The target is an ImmA/IrrE family metallo-endopeptidase from an unclassified Paenibacillus.

Target sequence: MVYDLLLQKAHLLLIEVIERPLVGKLKGIYADRVICIDSRLETKTEKACTLVEEIGHHETSAGDILDQNTVEKRKQEKRAKNWGYEELVPLSAFLLGHEAGVRNIYEFAELIGVTDDFLINAIDHYWEVYGPCTVYKPGNDEYIIYFDPVAVIKIFK

Starting minibinder sequence: MERTFRLRIPVDGEVLEIEVTTFELDDDAALEFIKEVAYKLAEELFEEIIEENGGDVELFIERR

Predicted starting complex, target first:
């Protein structure tokens, strides 16, 4: 399960993860090497997507803790989220979707163990980074990955 | 129903072979996208041959 792997990663990073009901719409919070995941989340998949973002806050936080205005807070949140997208949806994940012959985004999300929304946001992130497509060459293979529409092209030598 | 299409593009006595999976498009839109990709790849890789054939490339498309 993706969630269990992320718990193991948090443990190796010396991060304590607890599950408690949180208030309002809050799904997770990170502070000082402690992550709290909202126990009201219905699935381990939702918890995994939340946990990876909170680990992202740990991984992407600046060394100094500073008062942040609204713009700086949004940039930090975006960095943490982007880290999580690349962690759970690396470019190699698209190759897994291609090899499995997934028929749509929902099957793709199920295959890699993320929520539909998380996957859509990860794809949007890659579009911002690379534009409409990028070349990906693992080993001796060559692929072109498209982000809008989402497609994978394997090129045979 | 499988959504992976295998294309063979015969160019200059050789065959460019690709496999395409689309994750968002229905079958008709996927086929149109795949034809556009195949033409673009053939053009970029074999532009001289495309010009000699009057801008057409024979495509063999099969669902995997």
């Amino acid at each position: 399960m993706v969630y269990d792997l992320l718990l193991q990663k948090a443990h190796l990073l010396l991060i304590e993860v607890i599950e408690r009901p949180l208030v309002g719409k809050l799904k997770g919070i990170y502070a000082d090497r402690v992550i709290c995941i909202d126990s009201r989340l219905e699935t381990k998949t939702e918890k995994a997507c939340t946990l990876v973002e909170e680990i992202g806050h740990h991984e992407t936080s600046a060394g100094d803790i500073l008062d942040q205005n609204t713009v700086e807070k949004r940039k930090q949140e975006k960095r943490a989220k982007n880290w999580g997208y690349e962690e759970l949806v690396p470019l190699s994940a698209f190759l897994l979707g291609h090899e499995a012959g997934v028929r749509n985004i929902y099957e793709f999300a199920e295959l890699i163990g993320v929520t539909d929304d998380f996957l859509i946001n990860a794809i949007d992130h890659y579009w911002e980074v690379y534009g409409p497509c990028t070349v990906y060459k693992p080993g001796n293979d060559e692929y072109i990955i498209y982000f809008d529409p989402v497609a994978v092209i394997k090129i045979f030598k | 129903m499988e959504r992976t299409f295998r294309l063979r593009i015969p160019v200059d006595g050789e065959v460019l072979e690709i496999e395409v999976t689309t994750f968002e498009l229905d079958d008709d839109a996927a086929l149109e996208f795949i034809k556009e990709v195949a033409y673009k790849l053939a053009e970029e890789l074999f532009e001289e041959i495309i010009e000699e054939n009057g801008g057409d490339v024979e495509l063999f498309i099969e669902r995997r």

Every structure and effect described here comes from a computed prediction of the interface, not from measurement.

## Mutant 1: L16M and E19I

The edits L16M and E19I, both in the binder's second strand, were expected to hurt. L16 had only grazed target I155, while E19 had made a backbone hydrogen bond with target K154 and rested against F156. The mutant could not be placed reliably on the target, leaving the cause unclear. The starting sequence remained the working design.

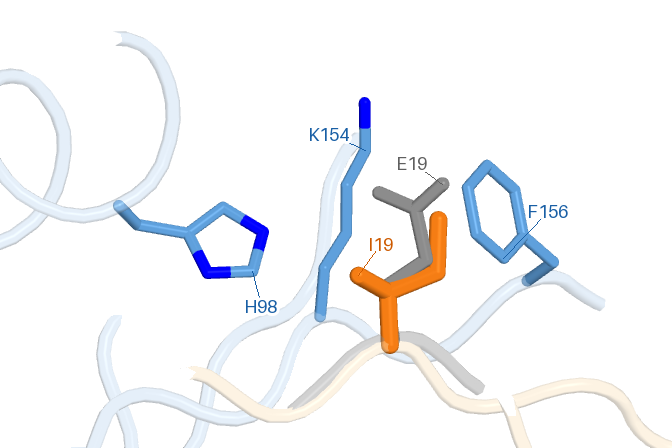
E19I near target H98, K154 and F156, with the old side chain in gray, the new one in orange and target residues in blue. Here and below, any dashes link polar atoms that lie close in one sampled model; the discussion ignores those that don't recur across predictions.

## Mutant 2: M1K, R6P and V37T

Together, M1K, R6P and V37T were expected to hurt. Originally, loop residue M1 brushed target R103, first-strand R6 lay against target F156, and helix residue V37 met target I153. No dependable complex emerged for the mutant. Proline lacks a backbone NH and may have disturbed the strand, but it was not tested alone.

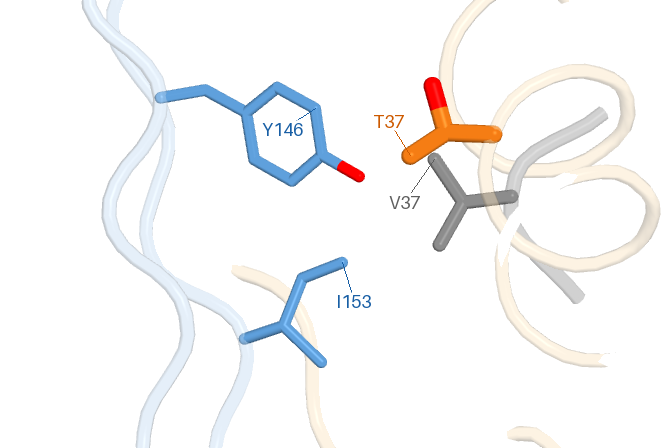
V37T beside target Y146 and I153.

## Mutant 3: T22V

T22V, in the second strand, was expected to help greatly and entered the working design. Threonine and valine both made only glancing contact with target V102, R103, V150 and A151, although binder E19 gained a contact with target H98.

Those contacts hardly explain so large an effect. Valine keeps threonine's branched shape but replaces its hydroxyl with a methyl, which may have suited the nonpolar neighbors or steadied the strand.

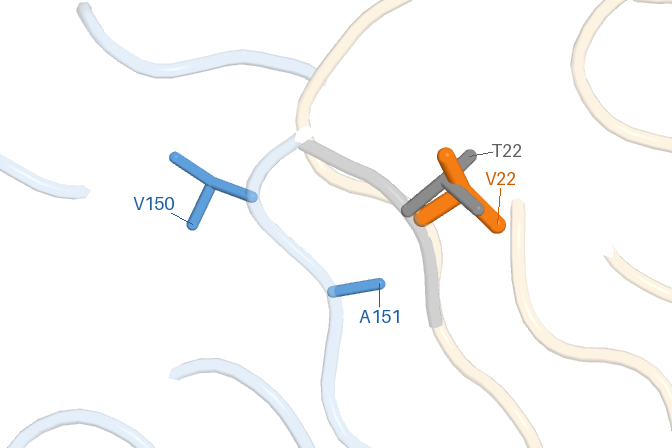
T22V next to target V150 and A151.

## Mutant 4: F23R and L25D

The loop edits F23R and L25D were expected to hurt badly. F23 had nestled among target G97, H98, V102, F108, V150 and V152, with backbone hydrogen bonds to I105 and V150. L25 had leaned on target P149. The mutant's placement was uncertain, but putting charges against this largely hydrophobic surface was a plausible cause.

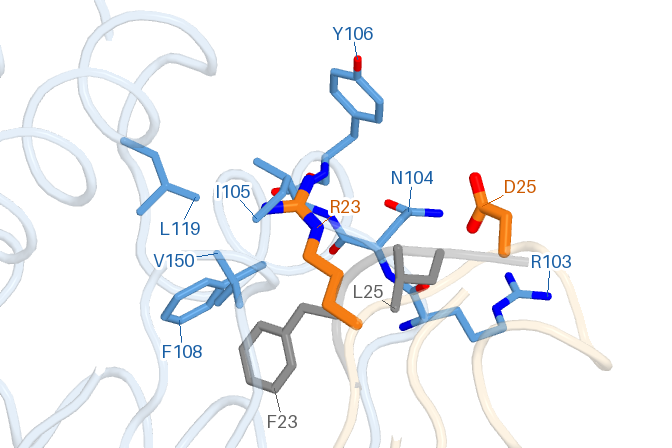
F23R and L25D laid onto the earlier design's pose, with target R103, N104, I105, Y106, F108, L119 and V150.

## Mutant 5: F23M, V37S and L41F

Combining F23M with the helix edits V37S and L41F was expected to hurt. Methionine kept target V102, F108 and V150 and reached R103 and N104, but lost G97, H98, V152 and the backbone bond to I105. S37 had little contact with target Y146 and I153, where valine had packed, and F41 exchanged target I153 for I144 and I155. Any of these shifts could have contributed.

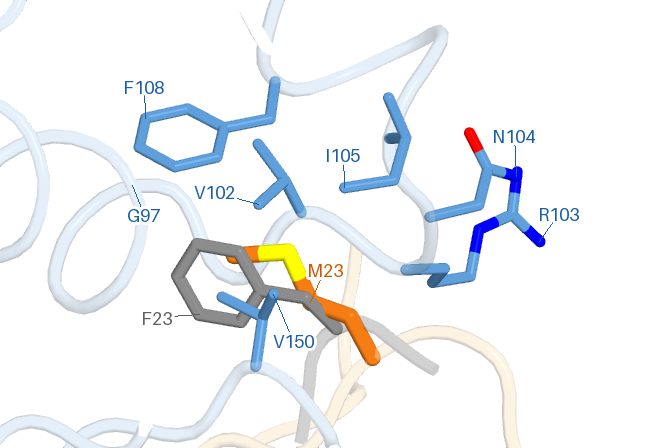
F23M among target G97, V102, R103, N104, I105, F108 and V150.

## Mutant 6: V37H

On its own, V37H was expected to hurt. Valine had reached from the helix to both target Y146 and I153, whereas histidine retained only Y146. Its rigid, polar ring may have fitted poorly against the isoleucine.

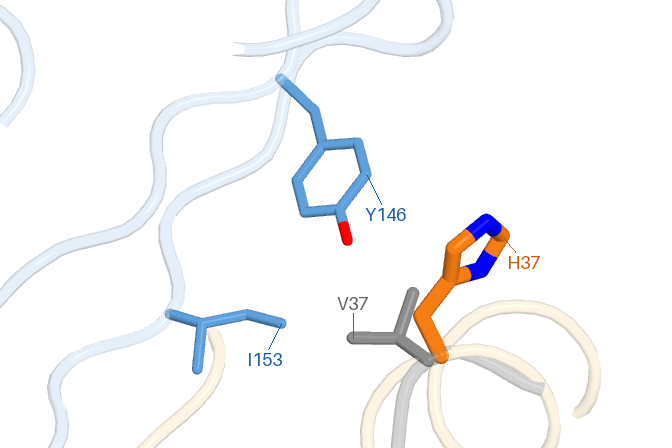
V37H with target Y146 and I153.

## Mutant 7: L7V and V57I

L7V in the first strand and V57I in a loop were expected to help, and both were kept. Neither position touched the target consistently, before or after, but binder M1 gained contacts with target A100 and G101. An adjustment within the binder's own fold is one possible explanation.

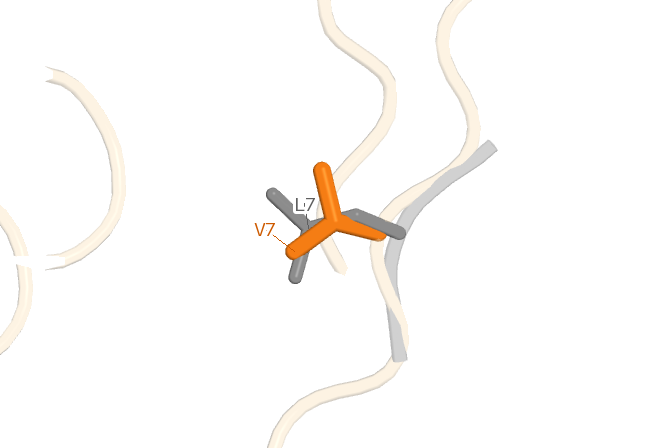
L7V, with no target residue close enough to be drawn.

## Mutant 8: P10V, V37Q and L45Y

The mutant carrying P10V, V37Q and L45Y was expected to help and became the working design. Position 10 in the first strand and position 45 in the helix had no lasting target contact in either form. Q37 preserved valine's packing against target Y146 and I153 and added a hydrogen bond to Y146.

Elsewhere, binder E2 met target G101, R3 formed a backbone bond with that glycine, and V22 settled against target A151. Binder M1 lost target A100 and G101, and L41 lost target I144. Glutamine's flexible chain and polar tip may have suited this spot better than histidine's ring, but the gain belongs to the edits as a group.

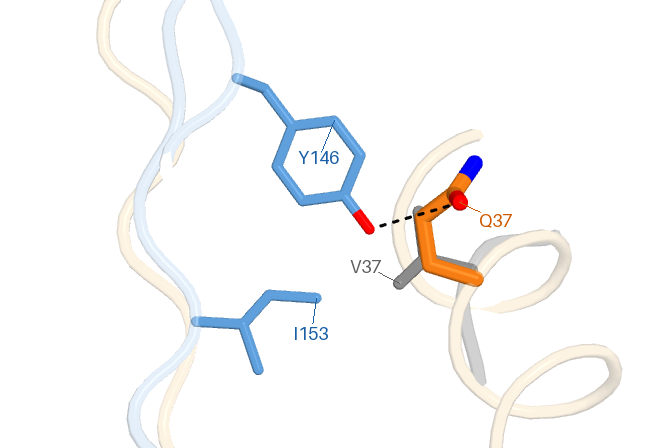
V37Q alongside target Y146 and I153.

## Mutant 9: V22L and L25E

Pairing V22L with L25E was expected to hurt. L22 kept target A151 and added P149. E25 left P149, bonded with target R103 and N104, and came near the similarly charged target E107. Meanwhile, binder E2 lost target G101, and R3 lost its hydrogen bonds to target G101 and R103. The new loop contacts apparently did not make up for the losses and possible repulsion.

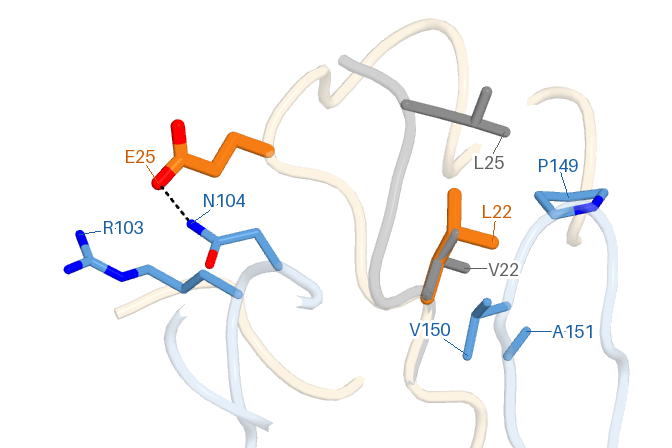
V22L and L25E near target R103, N104, P149, V150 and A151.

## Mutant 10: E2Q, E17A and E19D

E2Q, E17A and E19D were expected to make little difference and were not kept. In the opening loop, Q2 stayed against target G101 and added a hydrogen bond to the A100 backbone. In the second strand, A17 and D19 retained their backbone bonds to target F156 and K154, respectively, though D19 lost target H98. Backbone pairing does not require a particular side chain, which may explain the tolerance.

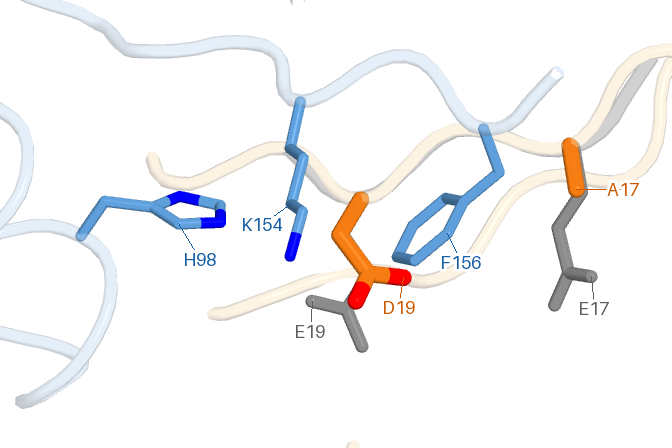
E19D and E17A with target H98, K154 and F156.

## Mutant 11: L41N

The helix edit L41N was expected to hurt. Leucine had pressed against target I153, while asparagine only skimmed I144, I153 and I155. A small polar amide was probably a poor substitute for a hydrocarbon side chain among these isoleucines.

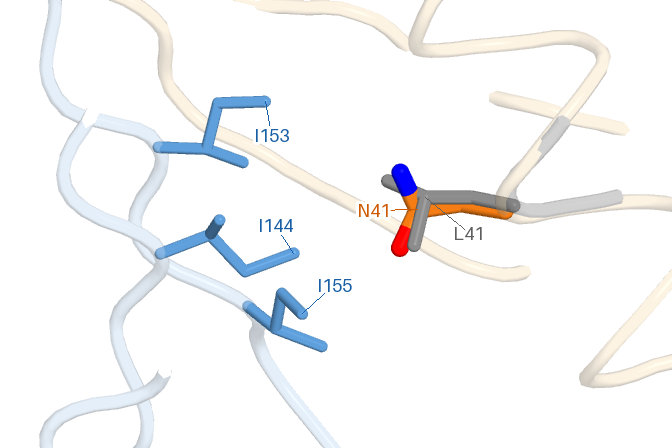
L41N facing target I144, I153 and I155.

## Mutant 12: E17D

E17D was expected neither to help nor to hurt appreciably, so the working design stood. Aspartate preserved both the backbone bond and the packing with target F156. As alanine had suggested, side-chain length seemed to matter little at this strand position.

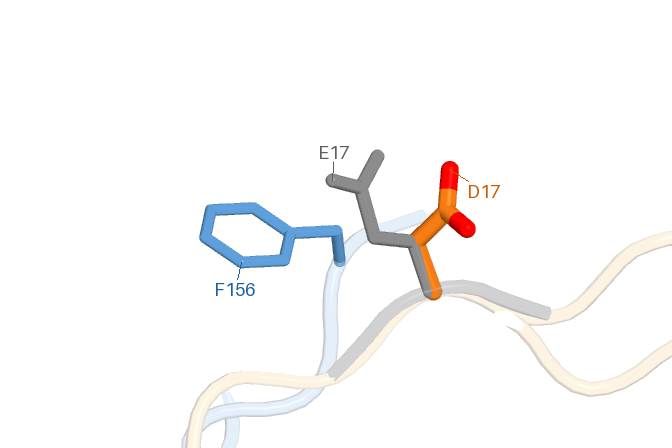
E17D beside target F156.

## Mutant 13: V20Y

A single second-strand edit, V20Y, was expected to hurt severely. Tyrosine still contacted target I153, as valine had, but binder E2 and R3 lost target G101, and binder F33 lost target A151. These scattered losses suggest that the bulky ring nudged the binder out of position.

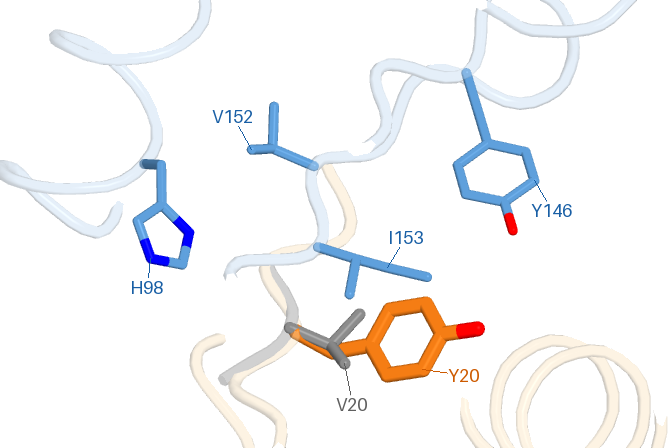
V20Y among target H98, Y146, V152 and I153.

## Mutant 14: I18A, V22W and L41F

As a set, I18A, V22W and L41F were expected to hurt a great deal. In the second strand, alanine gave up I18's close fit against target I153 and I155, and tryptophan made only slight contact with target A151, where V22 had rested. F41 again traded target I153 for I144 and I155. Binder E2, R3 and T21 all lost target G101. Each new side chain was hydrophobic, so size and shape were the likelier problems.

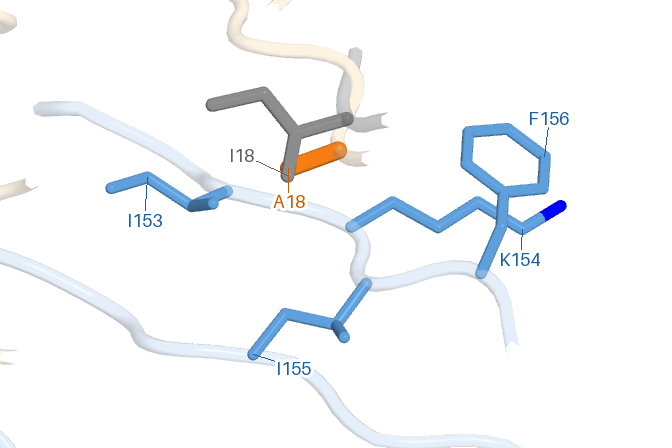
I18A next to target I153, K154, I155 and F156.

## Mutant 15: I18K, V20A and E24K

I18K, V20A and E24K were expected to hurt substantially. Strand residues I18 and V20 had covered target I153, with I18 also reaching I155. Loop residue E24 had contacted target I105, P149 and V150, close to the negatively charged D148.

The prediction gave no trustworthy arrangement for this mutant. Any benefit from reversing the charge near D148 may have been overwhelmed by the loss of hydrophobic packing along the strand.

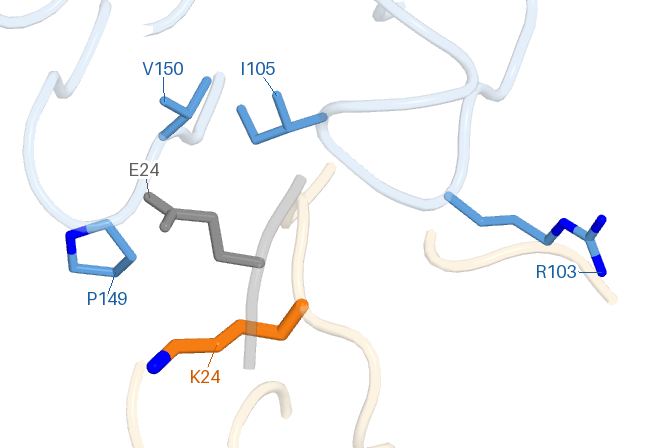
E24K with target R103, I105, P149 and V150.

## Mutant 16: E24A, L25Q and L41F

Introducing E24A, L25Q and L41F was expected to hurt sharply. A24 lost glutamate's contacts with target I105, P149 and V150 and instead formed a backbone bond with R103. Q25 lost leucine's contact with target P149, and binder R3 lost its bonds to target G101 and R103. This time F41 kept target I153 while adding I144 and I155. The rearranged loop was a plausible cause, even with the repulsion from target D148 removed.

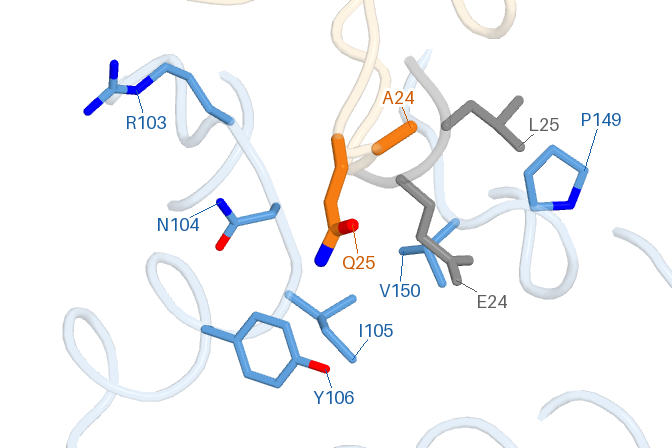
E24A and L25Q near target R103, N104, I105, Y106, P149 and V150.

## Mutant 17: E2D, R3K and F33I

The combination of E2D, R3K and F33I was expected to hurt heavily. In the opening loop, D2 lost target G101, while K3 still touched target R103 but lacked arginine's hydrogen bonds. On the helix, F33 had spanned target Y146, P149 and A151, whereas isoleucine reached only P149. Binder F23 also lost its backbone bond to target I105. Preserving charge and hydrophobicity was apparently not enough without the original reach and shape.

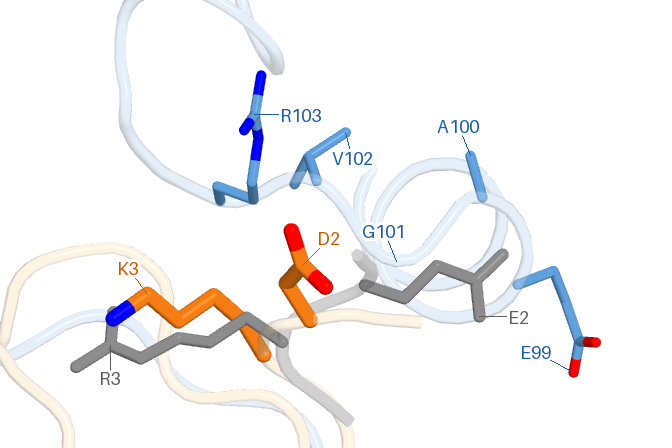
R3K and E2D beside target E99, A100, G101, V102 and R103.

## Mutant 18: E19D and F33W

Little change was expected from E19D and F33W, and neither was carried forward. D19 again kept its backbone bond with target K154 and lost H98. W33 covered target Y146, P149 and A151 as phenylalanine had, suggesting room for another aromatic ring. Binder E24 was no longer close to target D148, and Q37 lost its hydrogen bond to target Y146, so that bond may not have been essential.

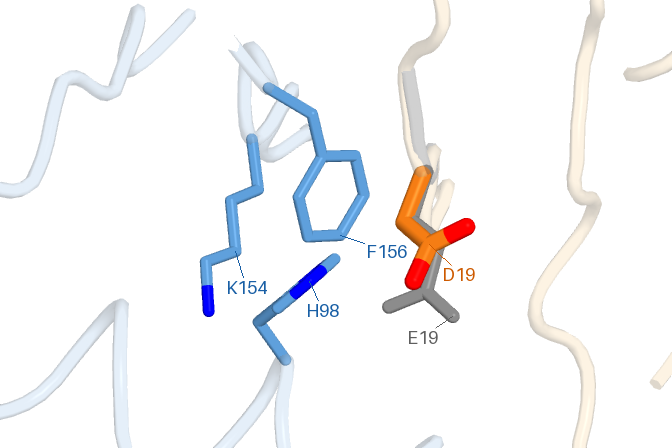
E19D near target H98, K154 and F156.

## What this target wants from a binder

The best design carried T22V, L7V, V57I, P10V, V37Q and L45Y, which together were expected to help greatly relative to the start.

Final sequence: MERTFRVRIVVDGEVLEIEVTVFELDDDAALEFIKEQAYKLAEEYFEEIIEENGGDIELFIERR

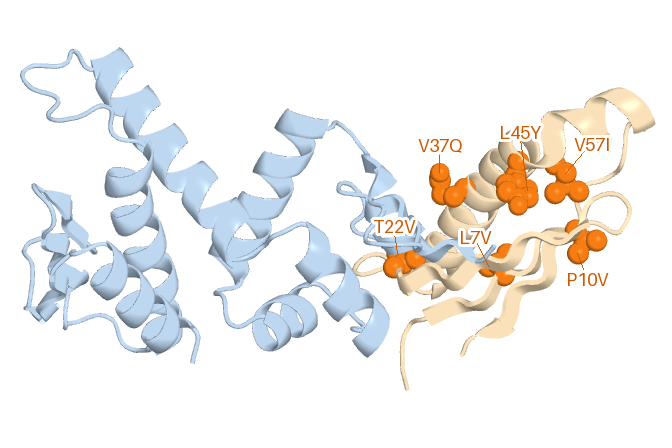
The whole final complex, with the target in pale blue, the binder in pale orange and side chains that differ from the start as orange spheres.

The predictions favor a binder strand that pairs its backbone with the target's V152 to F156 stretch. Along the binder strand, positions 17 and 19 tolerated shorter side chains, and T21 hydrogen-bonded to target H98. Hydrophobic I18, V20 and V22 supplied packing, with the clearest evidence for valine over tyrosine at 20 and over threonine at 22.

In the binder's loops, they favor aromatic F23 in the pocket around target V102 and F108, E24 and L25 against target P149, and R3 bonded to target G101 and R103, although these positions changed only alongside others. On the helix, they favor an aromatic ring at 33, a side chain at 37 that reaches both target Y146 and I153, and leucine at 41.

The predictions argue against bulk at binder positions 20 and 22, charge at 18, 23 or 25, and a small polar residue at 41. They also discourage gaining new loop contacts at the expense of established ones.